# Editing a minibinder against a MarR family regulator

The target was a DNA-binding MarR family transcriptional regulator from Burkholderiales.

Target sequence: MQVHKIFLRRLSVLELSATEFSVLVLVGANPGVYLRQLGSALDVSPPNLVAVVDRLVQRGVLARLPSAEDRRLQELHLTDAGRHLLARAEAQVEMFETGLEQSLSAAERRCLDSALKKLAAFDPPRADPSGDPRDDPNQAGA

Starting binder: SAHEAVFLGFLQARRYERLVAEGRIRDERERRRYIARFRRFMERLGAPPELIRLFEAAMSRRRFRR

Structure prediction before any mutation:
Amino acid sequence: MQVHKIFLRRLSVLELSATEFSVLVLVGANPGVYLRQLGSALDVSPPNLVAVVDRLVQRGVLARLPSAEDRRLQELHLTDAGRHLLARAEAQVEMFETGLEQSLSAAERRCLDSALKKLAAFDPPRADPSGDPRDDPNQAGA
Amino acid sequence: SAHEAVFLGFLQARRYERLVAEGRIRDERERRRYIARFRRFMERLGAPPELIRLFEAAMSRRRFRR
Repeated sequence: MQVHKIFLRRLSVLELSATEFSVLVLVGANPGVYLRQLGSALDVSPPNLVAVVDRLVQRGVLARLPSAEDRRLQELHLTDAGRHLLARAEAQVEMFETGLEQSLSAAERRCLDSALKKLAAFDPPRADPSGDPRDDPNQAGA
Repeated sequence: SAHEAVFLGFLQARRYERLVAEGRIRDERERRRYIARFRRFMERLGAPPELIRLFEAAMSRRRFRR
């Protein structure tokens, strides 16, 4: 499914790269997150992440503050404009998701839903060390 | 990629928020069950461990409706 490419195109209308969107999402979900935590989470080098963060700060959607616990660490917060921009991006995702559902028949949606439930619950026997191919997910329900 | 994992994790985090707001996740046991399923899903995607931890921390901070 080319969902990722269509999503990137919708983000470009808002002048957001995938990395910029990821930063906004994670900061919105974790106000005060450290810059280094984002680098680890996104697998992005410190120089590249700093450049992205600086652009978002210059755009007025992100604020960078010294940490109260260690003033050498930088905390990241969304501004009001940043929360608004994130909400617009979230709406694009929701519109896209709704459009996909409307383009599928009821039978197609049931088939897709069944497949997704199996994927979420599946514990593949990828050369399982125990050699016991149980289908029991560890502790998650499907 | 990490961006795809962020996208999918975001969708699941939004779903979690709706379930909590609707009272369909009502206590810590139900939260732990959802988070365990979320973690397993993200691990299958090859998501960086810190990405998973950030989403889990956010879900753990959400207050229950009652």

All structures and binding effects here were computed, and only experiments could confirm them.

## 1. R44E/L54A

Binder R44, in helix 2, lay against target F122. In helix 3, L54 touched target L26, N30 and V33, with a backbone hydrogen bond to N30. Predicted affinity was far lower, so the starting design remained the reference. No reliable pose emerged. Shrinking the leucine may have cost hydrophobic packing, although the charge reversal could also have contributed.

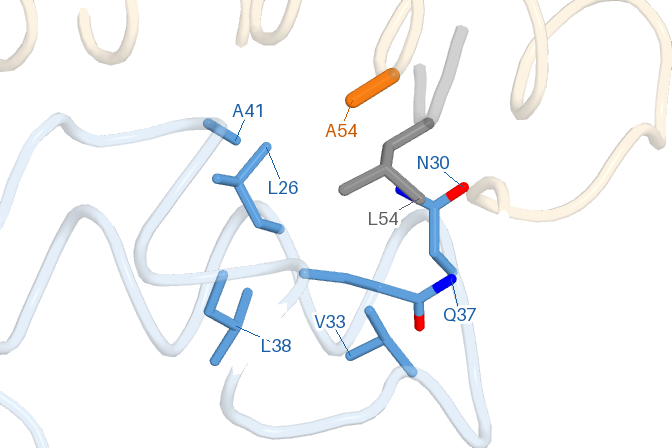
L54A near target L26, N30 and V33, with the old side chain gray, the new one orange and target residues blue. Throughout, dashed lines are the polar contacts of just the one model drawn; some don't hold up in repeat predictions, and the text doesn't count them.

## 2. F10W/R44S

Binder F10, in helix 1, sat among target F21, V25, E90 and V93, while R44 touched target F122. The pair came out ahead in the prediction and became the reference. In a shifted pose, W10 kept those neighbours and also reached target F7; S44 made no lasting contact. The larger indole plausibly filled this mostly hydrophobic patch better, though neither edit was tested alone.

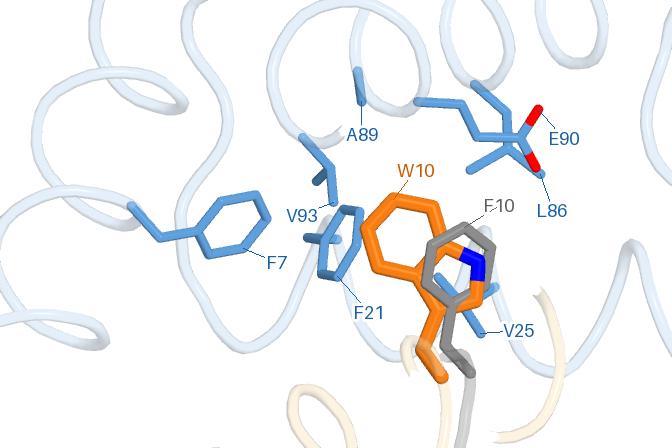
F10W among target F7, F21, V25, E90 and V93.

## 3. V6Y/L11H

In helix 1, binder V6 rested on target S22, and L11 grazed target V93 and E97. These edits were expected to reduce affinity sharply. Y6 reached target F21, S22, V25 and L26, and H11 hydrogen-bonded to target E97. However, the binder moved, separating its A2, H3 and R14 from target L42, T19 and E97, respectively. Tyrosine may have been too bulky for the original seating.

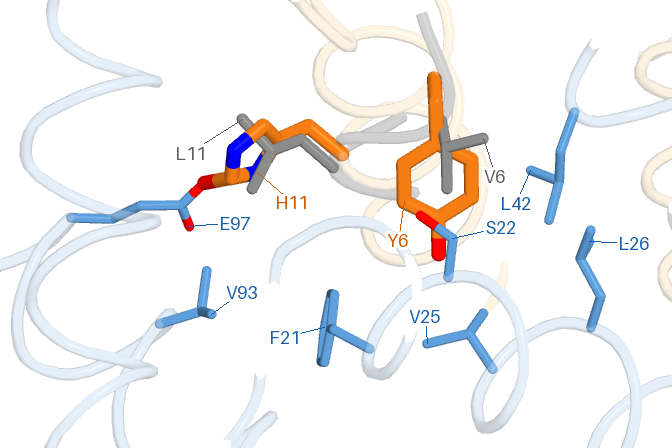
V6Y/L11H with target F21, S22, V25, L26 and E97.

## 4. F7L/A58I

Binder F7, in helix 1, covered target V3, H4 and F7; A58, in helix 3, touched target A29. The variant fell far behind in the prediction. L7 retained only target F7 and I58 still met target A29, while binder L11 gained target E97. Losing the broad aromatic face was a likely cost, but crowding by isoleucine could not be excluded.

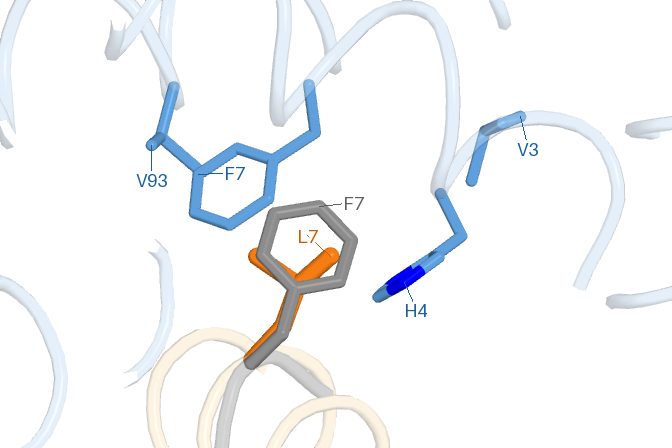
F7L beside target V3, H4 and F7.

## 5. H3N/P48R

Binder H3, in helix 1, touched target A18 and hydrogen-bonded to T19. The binder's loop residue P48 lay on target A41. Predicted affinity was higher, and both edits joined the reference.

N3 hydrogen-bonded to target T19 and S22, suggesting that its compact amide suited these hydroxyl-bearing residues. R48 formed a salt bridge with target D43 and a hydrogen bond to the target's S40 backbone. The pose also shifted, bringing binder F41 onto target L119. Either edit could have supplied the gain.

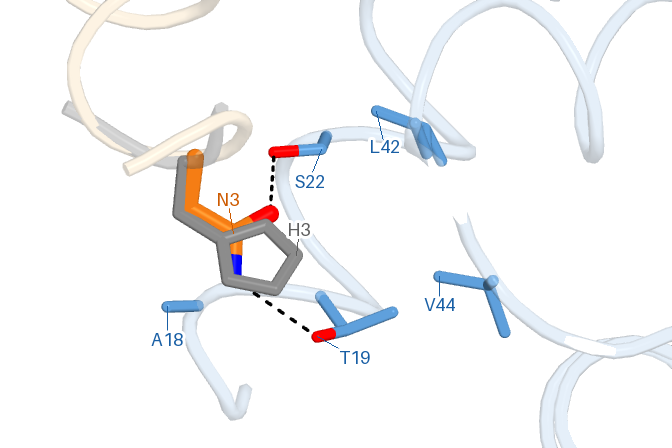
H3N next to target A18, T19 and S22.

## 6. R14E/R37E

Binder R14, in helix 1, touched target V93 and formed a salt bridge with E94. In helix 2, R37 brushed target A120 and P129. The charge reversals were expected to reduce affinity. E14 ended up near target E90, and E37 had no persistent partner. Repulsion from the target's acidic helix was a plausible cause.

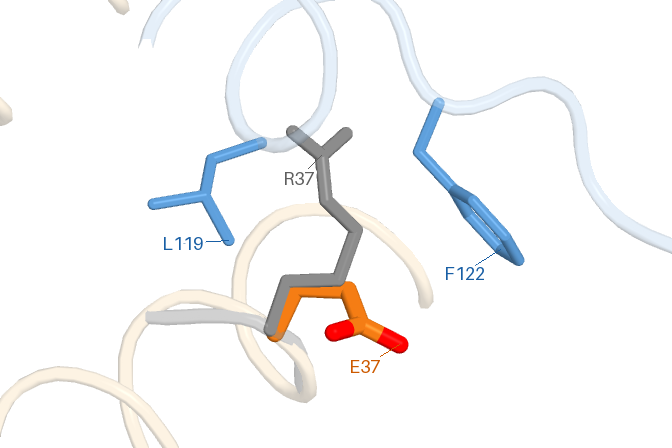
R37E with target L119 and F122, the old binder overlaid on the new pose.

## 7. Q12M/F41L

Binder Q12, in helix 1, had no regular target partner; F41, in helix 2, touched target L119. Predicted affinity was essentially unchanged, and the reference stayed. After a shift, M12 met target D113 and L41 met target K117, while binder R18 and R37 formed salt bridges with target E97 and D113, respectively. The added contacts brought no evident benefit.

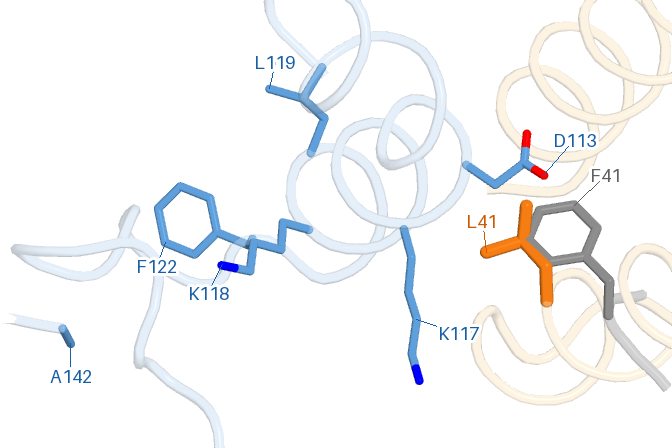
F41L near target D113, K117 and L119.

## 8. R14N/E50Q

Binder R14 engaged target V93 and E94. In helix 3, E50 hydrogen-bonded to target Q37 and also touched target S40 and A41. The prediction came out about level, so neither edit was kept. N14 only skimmed target E90, and Q50 kept its neighbours without the hydrogen bond. Binder F41 and L54 also left target L119 and V33. Apparently neither the salt bridge nor the hydrogen bond was essential.

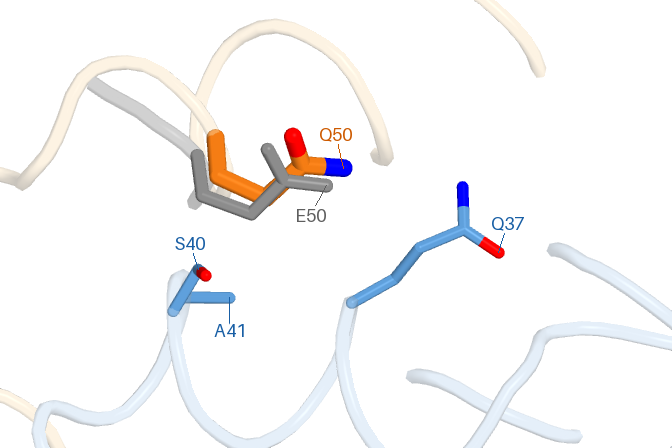
E50Q alongside target Q37, S40 and A41.

## 9. R48E/E50D

Binder R48 engaged target S40 and D43, while E50 reached target Q37, S40 and A41. Predicted affinity stayed about the same, leaving the reference in place. E48 touched target A41 and the like-charged D43, and the shorter D50 lost target Q37. Binder F7 gained target M1 as binder F41 left target L119. The contacts did not explain why the charge reversal was tolerated.

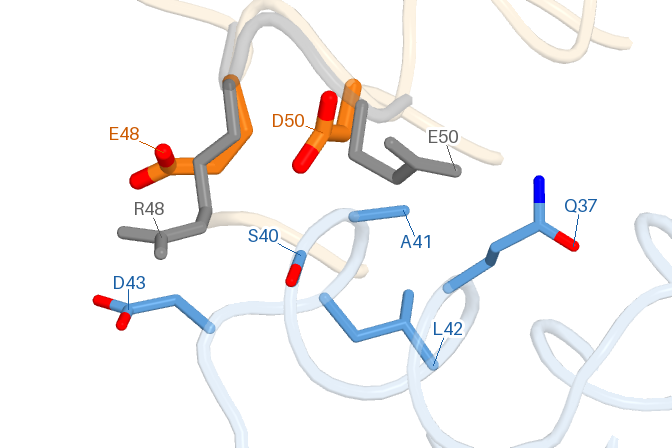
R48E/E50D with target Q37, S40, A41 and D43.

## 10. E4I/V6W

In helix 1, binder E4 touched target H4, and V6 sat on target S22 and V25. Predicted affinity was much lower. I4 scarcely reached target H4, and W6 met target F21 and S22. Binder A2 lost target L42, and binder N3 lost target A18 and its hydrogen bond to T19. As in trial 3, a large ring at position 6 probably displaced the start of the helix.

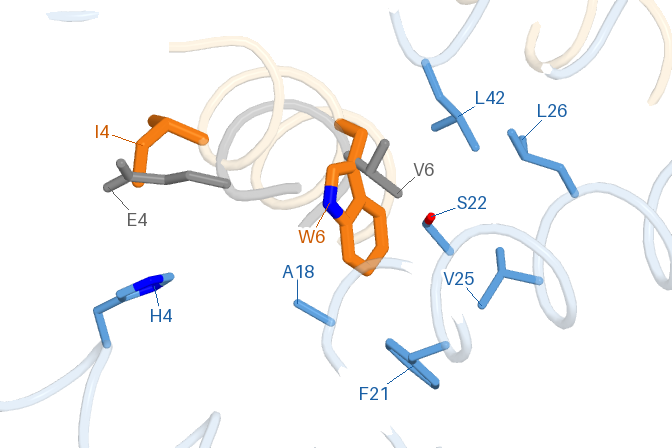
E4I/V6W among target H4, A18, F21, S22 and V25.

## 11. R14F/A36V

Binder R14 contacted target V93 and E94, whereas A36, in helix 2, had no consistent contact. This pair came out behind in the prediction. F14 lay against the same residues without a salt bridge, and V36 remained unengaged. Binder L11 gained target V93, and binder F41 lost target L119. Since asparagine had been tolerated, the cost may have come from placing a nonpolar ring beside acidic residues.

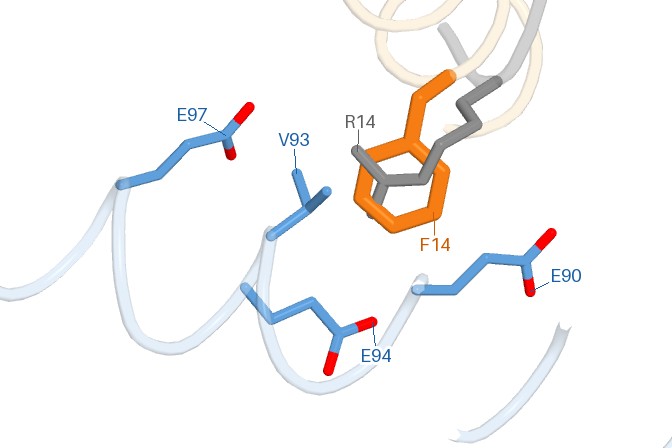
R14F beside target E90, V93, E94 and E97.

## 12. R24K/R37K

The binder's loop residue R24 grazed target S130, and R37 brushed target A120 and P129. No appreciable affinity change was predicted, and the reference was retained. Neither lysine held a target contact, though binder F7 picked up target M1. Both arginines were probably peripheral.

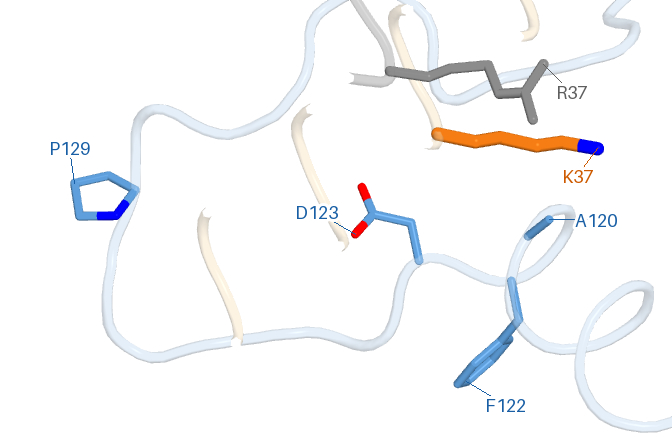
R37K with target A120, F122, D123 and P129.

## 13. R37I/R48P

Binder R37 made only glancing contact with target A120 and P129, while R48 bonded to target S40 and D43. The variant roughly tied in the prediction and was not carried forward. I37 grazed target L112, the restored proline returned to target A41, and binder F41 lost target L119. This pointed toward H3N as the useful edit in trial 5, although R37I blurred the comparison.

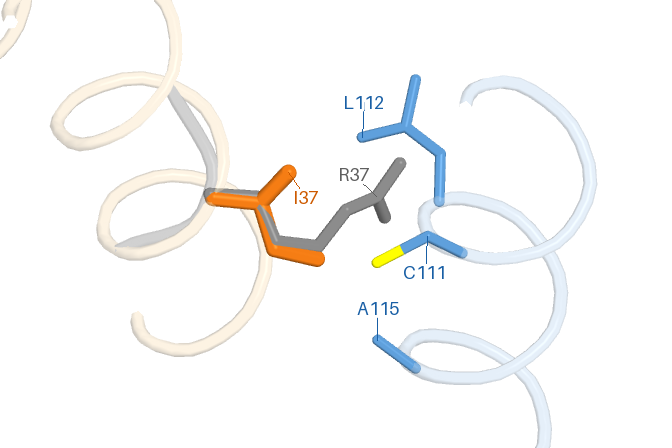
R37I with target C111, L112 and A115, the old binder overlaid on the new pose.

## 14. E4P/R61A

Binder E4 touched target H4; R61, in helix 3, hydrogen-bonded to target N30 and the A29 backbone. Predicted affinity was similar, so the reference stood. P4 still met target H4, while A61 disengaged. Binder V6 and F55 lost target V25, but binder R63 and F64 moved onto target A29, perhaps compensating. Proline is also often tolerated in a helix's first turn.

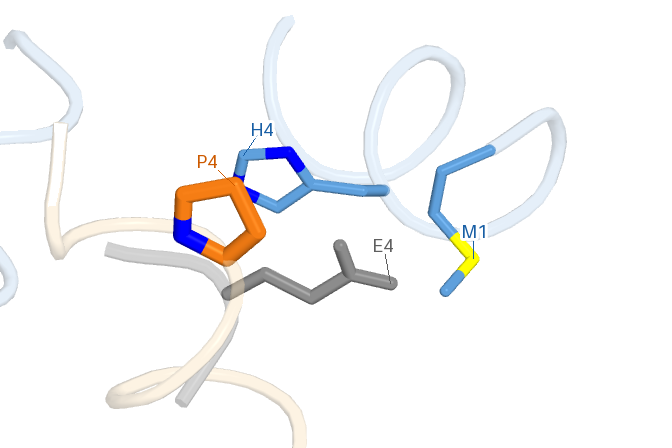
E4P near target M1 and H4.

## 15. V6S/F41Q

Binder V6 rested on target S22 and V25, and F41 on target L119. The polar replacements were expected to reduce affinity. S6 hydrogen-bonded to target S22 but lost V25, Q41 had no stable partner, and binder L54 gained target L26. Other variants had lost the L119 contact without penalty, making weaker packing at position 6 the likelier cause.

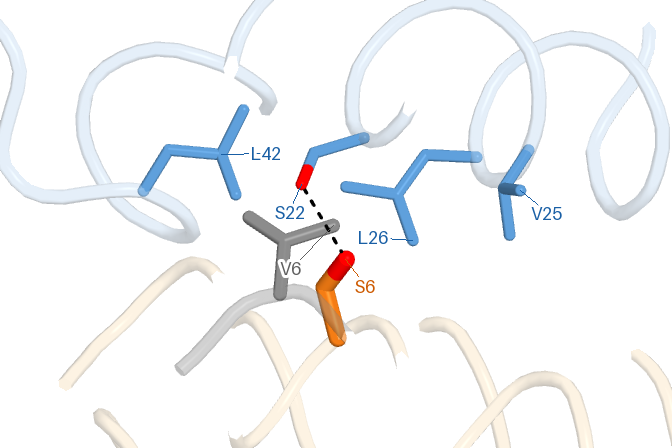
V6S beside target S22, V25 and L26.

## 16. F7Q/F41V

Binder F7 spanned target V3, H4 and F7, while F41 touched target L119. The prediction put this variant behind the reference. Q7 kept only target F7, and V41 moved to target A120. As with leucine, losing the ring's reach to target V3 and H4 probably mattered.

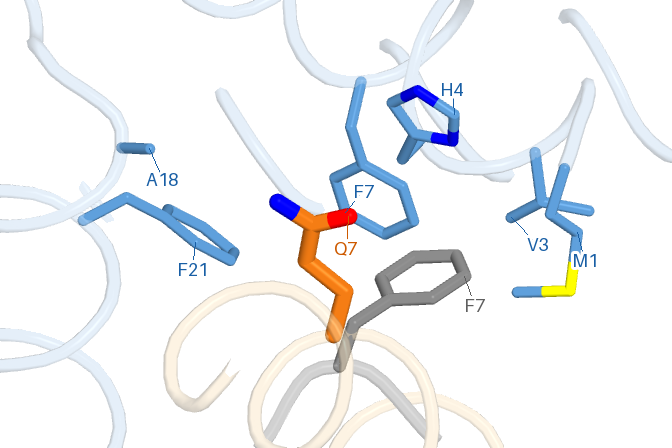
F7Q with target V3, H4 and F7.

## What the predictions favored

The best design came from trial 5 and carried H3N/F10W/R44S/P48R. Its predicted affinity was far higher than the starting binder's.

Final binder: SANEAVFLGWLQARRYERLVAEGRIRDERERRRYIARFRRFMESLGARPELIRLFEAAMSRRRFRR

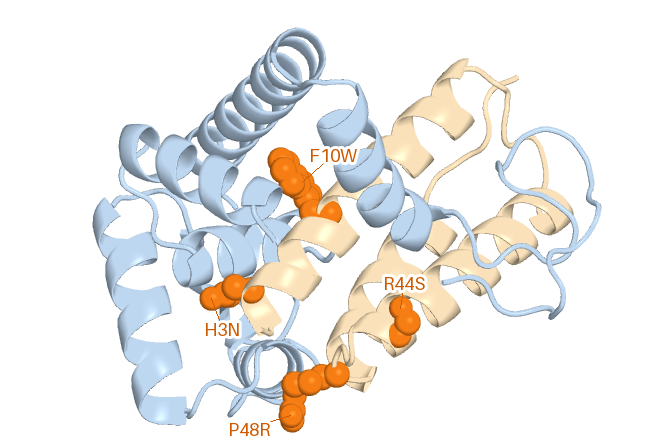
The final complex, with the target pale blue, the binder pale orange and side chains changed from the start as orange spheres.

Because edits came in pairs, individual preferences remained inferences. The predictions favored a closely fitted binder helix 1: a compact hydrogen-bonding amide at 3, a small hydrophobe at 6, phenylalanine at 7 and tryptophan at 10. Position 14, facing target glutamates, accepted arginine or neutral, polar asparagine.

In helix 3, binder L51, L54, F55 and A58 covered a largely nonpolar surface around target V25, L26, A29 and V33, though L51 and F55 were never varied. Binder positions 48, 50 and 61 tolerated losing their polar bonds.

The predictions argued against large rings or serine at 6, removing the ring at 7, and glutamate or phenylalanine at 14. Less certainly, they also disfavored shrinking L54 or enlarging A58.